# Redesigning a minibinder against HycI

The target is the hydrogenase maturation peptidase HycI from Euryarchaeota.

Target sequence: MQALEIFLKEILKKKLAVLGVGSELRGDDGVGPYLSEKLSSFNSESFLSINGDLVPENFTRDLRKFQPDNIIIVDAAFMGKSAGDIEIVRINELTGISFSSHSMPLSVLGKYLSQEIGANIYILGIQPINIDFGSEISLEVREAANKIFEMIKERIV

Starting binder sequence: SSREDRLKNEAKADQLLDYAKGPRPNIEFTLFAVKVIGEEAIKLGNPRVIRKLIEIADIVIKKGNEEQRKKAEELKRKYEEFLRSLQ

Folding the sequences together gives this model.
Amino acid sequence: MQALEIFLKEILKKKLAVLGVGSELRGDDGVGPYLSEKLSSFNSESFLSINGDLVPENFTRDLRKFQPDNIIIVDAAFMGKSAGDIEIVRINELTGISFSSHSMPLSVLGKYLSQEIGANIYILGIQPINIDFGSEISLEVREAANKIFEMIKERIV
Amino acid sequence: SSREDRLKNEAKADQLLDYAKGPRPNIEFTLFAVKVIGEEAIKLGNPRVIRKLIEIADIVIKKGNEEQRKKAEELKRKYEEFLRSLQ
Repeated sequence: MQALEIFLKEILKKKLAVLGVGSELRGDDGVGPYLSEKLSSFNSESFLSINGDLVPENFTRDLRKFQPDNIIIVDAAFMGKSAGDIEIVRINELTGISFSSHSMPLSVLGKYLSQEIGANIYILGIQPINIDFGSEISLEVREAANKIFEMIKERIV
Repeated sequence: SSREDRLKNEAKADQLLDYAKGPRPNIEFTLFAVKVIGEEAIKLGNPRVIRKLIEIADIVIKKGNEEQRKKAEELKRKYEEFLRSLQ
């Protein structure tokens, strides 16, 4: 948790975009959309949060217009950890992490965004419990997202 | 390892095929992904992936505009040549 706080403090010194990925219809897979929607209230000249839903590749125009220095892709990630555990990795260091993907390969998405935007790409993974259709976001995952929300809010408000 | 790299390459191609077959794929992203995954497959000598990428290119040819179709046909020809070079 403190490593995450230190990371966010550093990354927010420059223009940051947050891109949420996932399905709100599939339990904890909705964590990306959930967090990105909450963060979008802070959109400004230096911060942009986008709910990419299941089509994050369709937001390159918005991202290009914003010209972020850093992009964080938020998604549910099966990391072999406890529910609600949070990890941040650079897109080129993806090992041992399986994303809740009913969408395109995130490593390729990261390369696409890097080429199209010229930003440093990070993935923020949140360990899910349940991504079954029709379920809601679990308490553990929602609390993890809310902690990230507060950490970002404290540094941009 | 080479085995792990080949499995990751195959998994990416499987995911991209499912994406391309789905409703309203982003064709520009699909073309980019075909090129990136194909470069990996050629380096790895992975014809299974190359055959799958040809299938995906055919989806782009069917769904894309004239410019996108031209790019997909060019990639398809490159990949068919690669497969022939392995015989």

Every structure and every effect on binding described here is computed, not measured.

## Round 1: E28M/F32Q/A33Y

In the binder's second helix, Phe32 rests against the target's Val108, Lys111, Tyr112 and Gln115, while Glu28 grazes Tyr112 and Ala33 grazes Val108. The predicted effect of E28M/F32Q/A33Y is strongly negative.

The variant has no reliable placement on HycI. Losing the aromatic ring or crowding position 33 could be responsible. The starting sequence remains the working design.

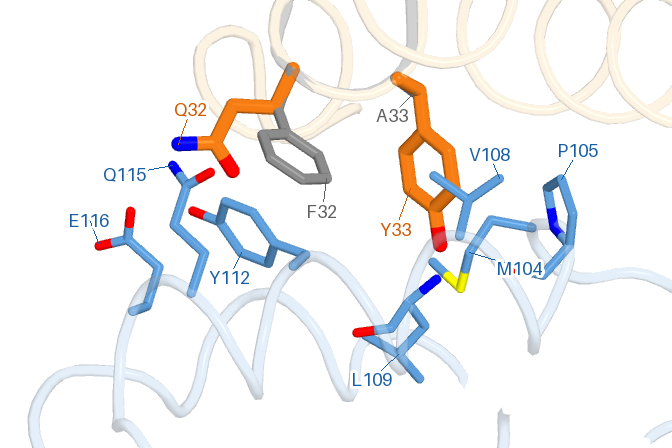
F32Q/A33Y overlaid on the earlier pose, with old side chains gray, new ones orange and target residues, including Val108 and Tyr112, blue. Each close-up shows one of several predicted models, with close polar atoms joined by dashes; some don't hold up in repeat predictions, and the text doesn't count them.

## Round 2: F29W

F29W enlarges a second-helix ring that touches the target's Glu57, Met104, Val108, Leu109 and Tyr112. The predicted effect is negative.

Tryptophan reaches target Pro105 but loses Leu109, and binder Gln15 gains a hydrogen bond to the target's Met104 backbone. The larger ring probably fits this mostly hydrophobic patch less well, so phenylalanine stays.

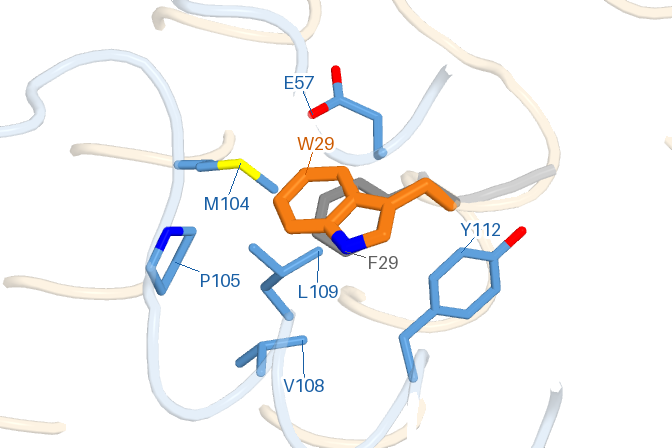
F29W among target Glu57, Met104, Pro105 and Leu109.

## Round 3: D5L

Asp5, in the binder's first helix, has no lasting contact with HycI. D5L comes out neutral in the prediction and is not kept. Leucine finds no steady partner either, which likely explains the indifference.

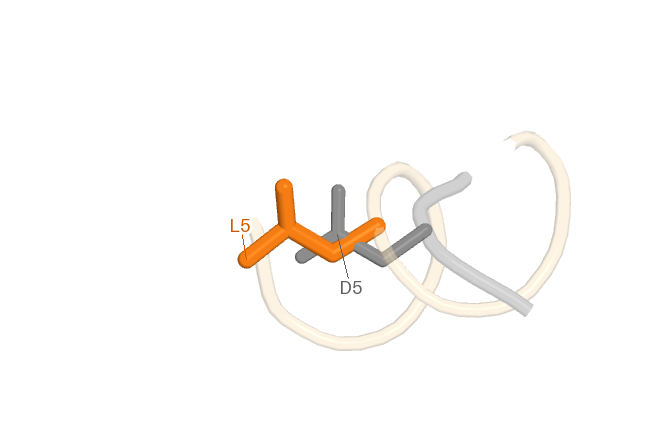
D5L, with no target residue near enough to draw.

## Round 4: Q15S/F29T/F32W

Binder Gln15 lies against target Pro105, while Phe29 and Phe32 share the target's Val108 and Tyr112. Q15S/F29T/F32W has a large negative predicted effect and is dropped.

No dependable complex emerges. Removing one ring while enlarging the other may spoil the fit, though serine could also contribute.

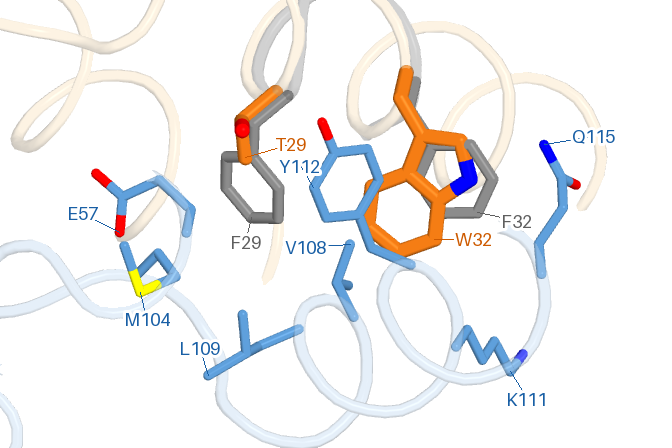
F29T/F32W overlaid on the earlier pose, near target Val108 and Tyr112.

## Round 5: D5L/A11K

D5L/A11K changes first-helix residues that lack steady target contacts. Predicted binding is essentially unchanged. Neither new side chain engages HycI consistently, and neither is kept.

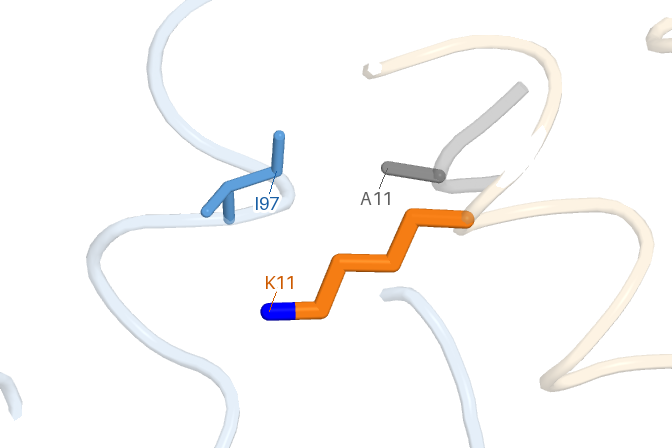
A11K near target Ile97.

## Round 6: N26H/F29L/F32M

The binder's loop residue Asn26 hydrogen-bonds to target Asn58 and the backbone of Glu57. N26H/F29L/F32M replaces it along with both rings covering target Val108 and Tyr112. The prediction is sharply negative.

The variant cannot be placed with confidence and is discarded. Polar and hydrophobic anchors may have been weakened together.

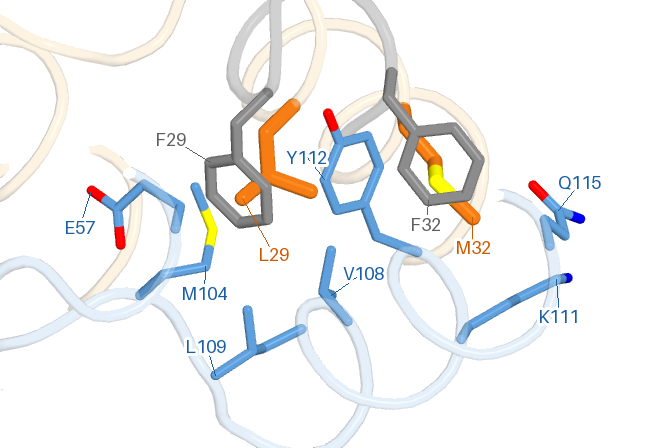
F29L/F32M beside target Met104, Val108 and Tyr112.

## Round 7: Y19K/F29L

First-helix Tyr19 hydrogen-bonds to target Glu57 and leans on Met104, both of which binder Phe29 also touches. For Y19K/F29L, the predicted effect is neutral, and the working design stands.

Lys19 forms a salt bridge with Glu57 and a hydrogen bond to the target's Leu54 backbone. Binder Leu16 and Glu28 engage target Met104 and Tyr112, respectively. However, Leu29 misses target Val108 and Leu109, and binder Asn26 loses its bond to Asn58. Gains and losses plausibly cancel.

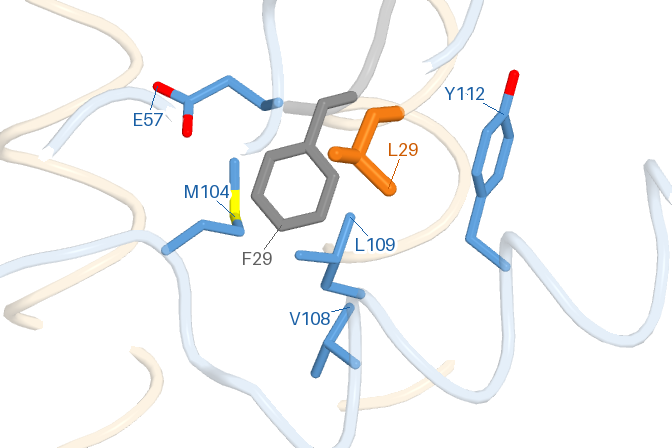
F29L with target Glu57, Met104, Val108 and Tyr112.

## Round 8: A11K

A11K alone alters a binder alanine with no steady partner. The predicted effect is again neutral, so alanine stays. Lysine makes no lasting contact, and a new touch between binder Leu16 and target Met104 apparently adds little.

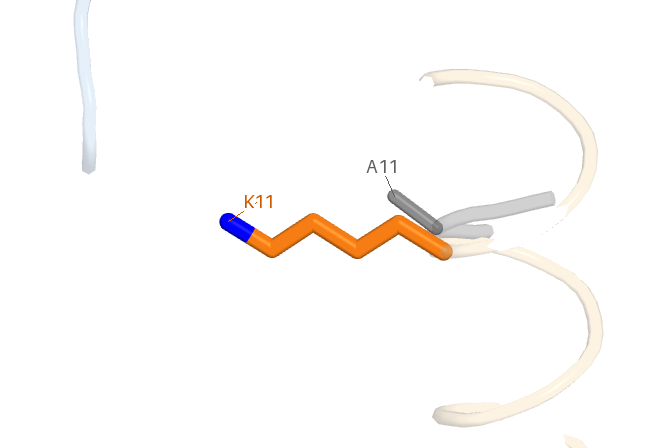
A11K, with no target residue within drawing distance.

## Round 9: Q15V/F29N

Q15V/F29N replaces the glutamine on target Pro105 and the ring beside target Met104, Val108 and Leu109. Its predicted effect is strongly negative, and it is set aside.

The binding arrangement becomes uncertain. Small, polar asparagine probably suits this greasy patch poorly, although valine's share is unknown.

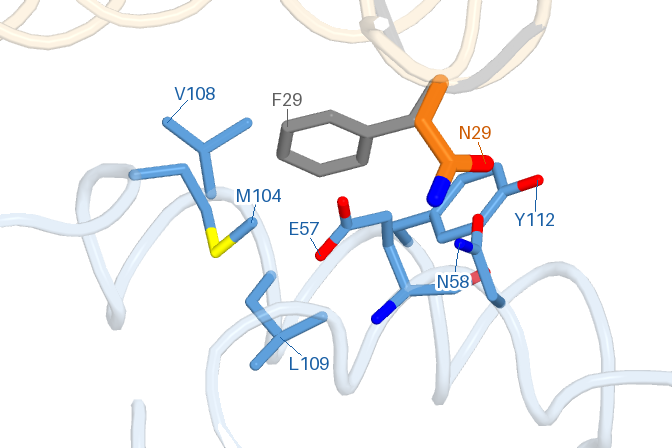
F29N overlaid on the earlier pose, near target Met104, Val108 and Leu109.

## Round 10: F32L

F32L changes only the ring lying across the target's Val108, Lys111, Tyr112 and Gln115. The result is a large negative predicted effect.

No convincing pose remains, so Phe32 is retained. Because leucine is also hydrophobic, this stretch of target helix seems to need phenylalanine's reach or flat face.

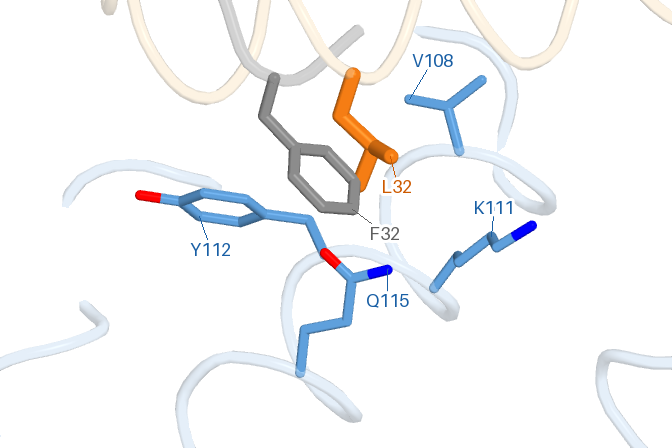
F32L facing target Val108, Lys111, Tyr112 and Gln115.

## Round 11: E28M

Binder Glu28 only brushes target Tyr112. E28M leaves predicted binding about level and is not adopted. Methionine skims the target's Tyr112 and Glu116, probably too lightly to bury much surface.

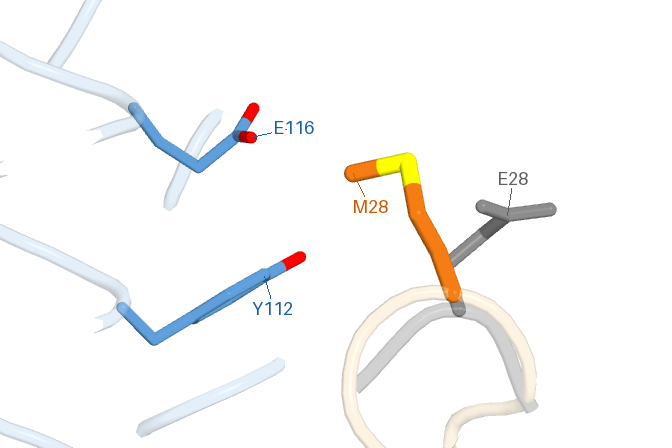
E28M near target Tyr112 and Glu116.

## Round 12: N26H/F29W

N26H/F29W alters the asparagine bonded to target Glu57 and Asn58, plus the ring on the neighboring hydrophobic patch. The predicted effect is heavily negative, and neither is kept.

Trp29 retains phenylalanine's partners, while His26 touches Glu57 and Asn58 without hydrogen bonding. Since F29W alone costs less, those missing bonds likely account for the extra damage.

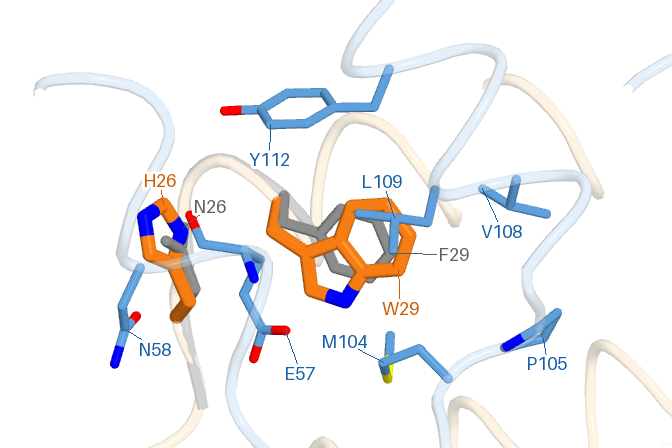
N26H/F29W with target Glu57, Asn58 and Met104.

## Round 13: Y19M/N26L

Binder Tyr19 and Asn26 hydrogen-bond to the side chain and backbone of target Glu57, respectively. Y19M/N26L proves strongly negative in the prediction and is dropped.

There is no trustworthy pose to inspect, but these nonpolar side chains cannot donate the original hydrogen bonds, which is a plausible cause.

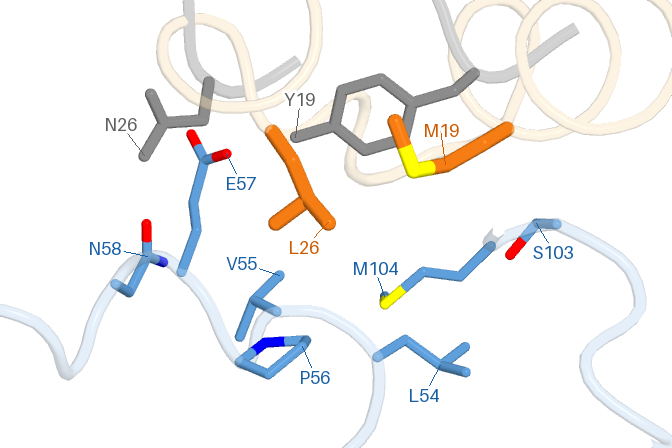
Y19M/N26L around target Leu54, Glu57 and Asn58.

## Round 14: K12M/Y19K/L31V

Binder Lys12 rests on target Pro105, Tyr19 meets target Glu57 and Met104, and Leu31 has no steady contact. The predicted effect of K12M/Y19K/L31V is positive, making this the working design.

Met12 keeps the Pro105 contact, and Val31 stays off the interface. Lys19 salt-bridges to Glu57, bonds to the target's Leu54 backbone and lies along Ser103 and Met104. Binder Glu28 now sits near the similarly charged target Glu116.

Methionine may suit proline's nonpolar ring, and lysine's charge pairing may pay off with Phe29 intact, but no single substitution can claim the gain.

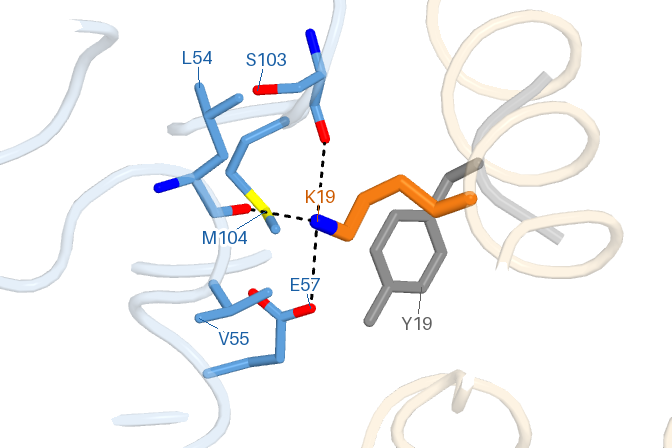
Y19K with target Leu54, Glu57, Ser103 and Met104.

## Round 15: K8A

K8A shortens a first-helix lysine that just reaches target Leu94. Its predicted effect is positive, and it joins the working design.

Ala8 makes no steady contact here, so the contacts do not explain the gain. Alanine's preference for helices might contribute.

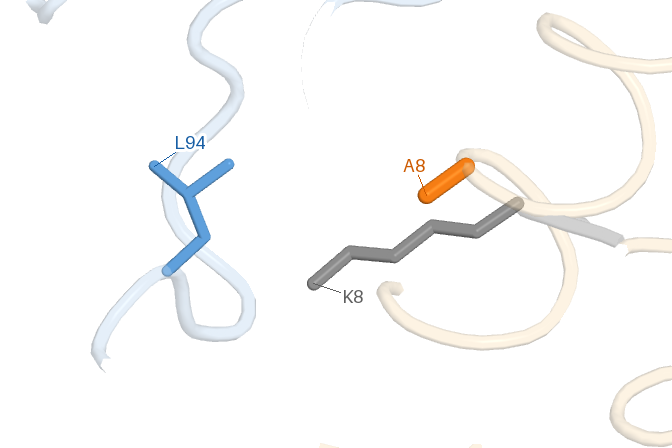
K8A near target Leu94.

## Round 16: Q15F/N26R

Binder Gln15 now hydrogen-bonds to the target's Ser101 backbone and touches Pro105, while Asn26 still holds target Glu57 and Asn58. Q15F/N26R has a strongly negative predicted effect and is rejected.

Phe15 spreads over target Ser103, Met104 and Pro105, and Arg26 merely rests against Glu57. Both positions lose their hydrogen bonds, and added packing apparently cannot compensate.

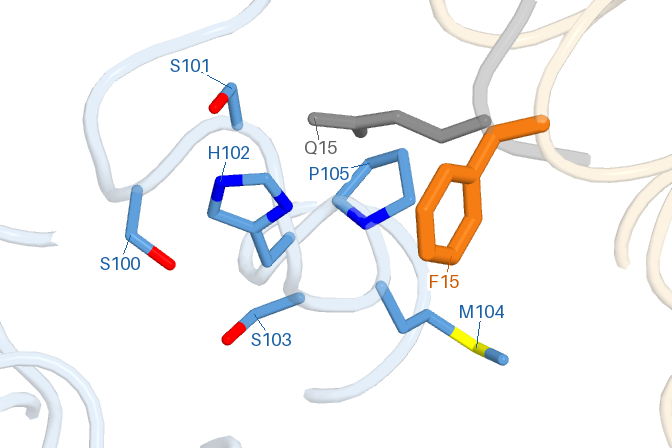
Q15F beside target Ser101, Ser103, Met104 and Pro105.

## Round 17: R3Y/E28N

Binder Arg3 has no regular partner, and Glu28 lies close to the target's acidic Glu116. With R3Y/E28N the predicted effect is positive, and both are carried forward.

Tyr3 makes no steady contact, and Asn28 grazes target Tyr112. Relief of charge repulsion is plausible, since the neutral E28M was tried before that close approach appeared. A contribution from Tyr3 cannot be excluded.

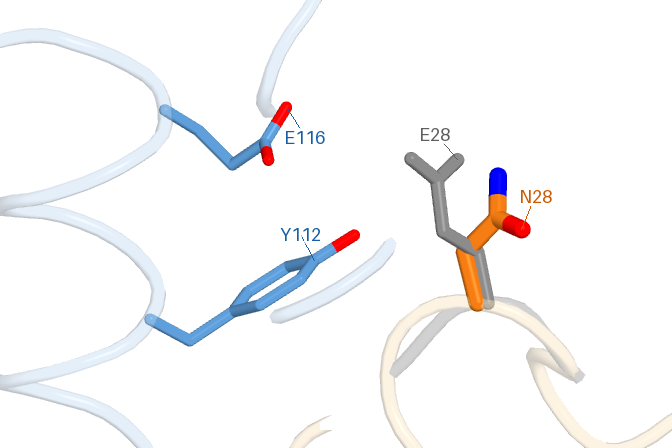
E28N near target Tyr112 and Glu116.

## Round 18: D5L/A11K/E81A

Binder Asp5 now brushes target Gly96, while Ala11 and fourth-helix Glu81 lack steady contacts. D5L/A11K/E81A makes no appreciable predicted difference and is left out.

Leu5 skims target Gly96 and Ile97, Lys11 hydrogen-bonds to target Ser100 and the Ser101 backbone, and Ala81 remains uninvolved. The new bonds may do little more than replace bonds to water.

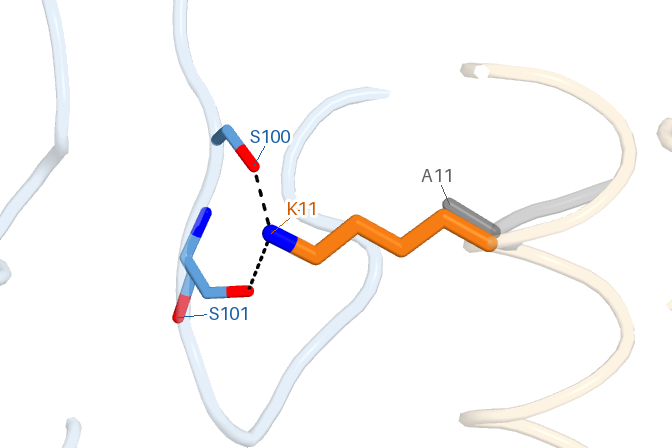
A11K beside target Ser100 and Ser101.

## The final design: R3Y/K8A/K12M/Y19K/E28N/L31V

The working design from round 17 is the best overall, with a confidently modelled interface and a large positive predicted effect relative to the start.

Final binder sequence: SSYEDRLANEAMADQLLDKAKGPRPNINFTVFAVKVIGEEAIKLGNPRVIRKLIEIADIVIKKGNEEQRKKAEELKRKYEEFLRSLQ

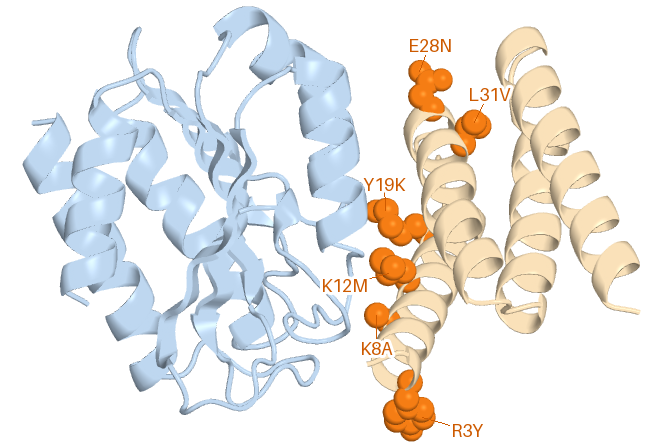
The final complex, with HycI pale blue, the binder pale orange and substituted side chains as orange spheres.

## What HycI wants from a binder

The predictions favor phenylalanine at binder positions 29 and 32, covering target Val108 and Tyr112, with binder Ile37 also on Val108. Beside them, they favor specific polar partners: Asn26 for target Asn58 and the Glu57 backbone, Lys19 for target Glu57 and the Leu54 backbone, and Gln15 for the target's Ser101 backbone. Met12 on target Pro105 and a small Ala8, which meets target Gly96 in the final model, complete the interface. The preferences at 12, 15, 19, 26 and 28 rest on combined substitutions.

The predictions argue against leucine at 32, tryptophan or small polar residues at 29, and probably a negative charge at 28 when target Glu116 is close. They also disfavor trading away the hydrogen bonds of Asn26, as every variant that replaces it fares far worse.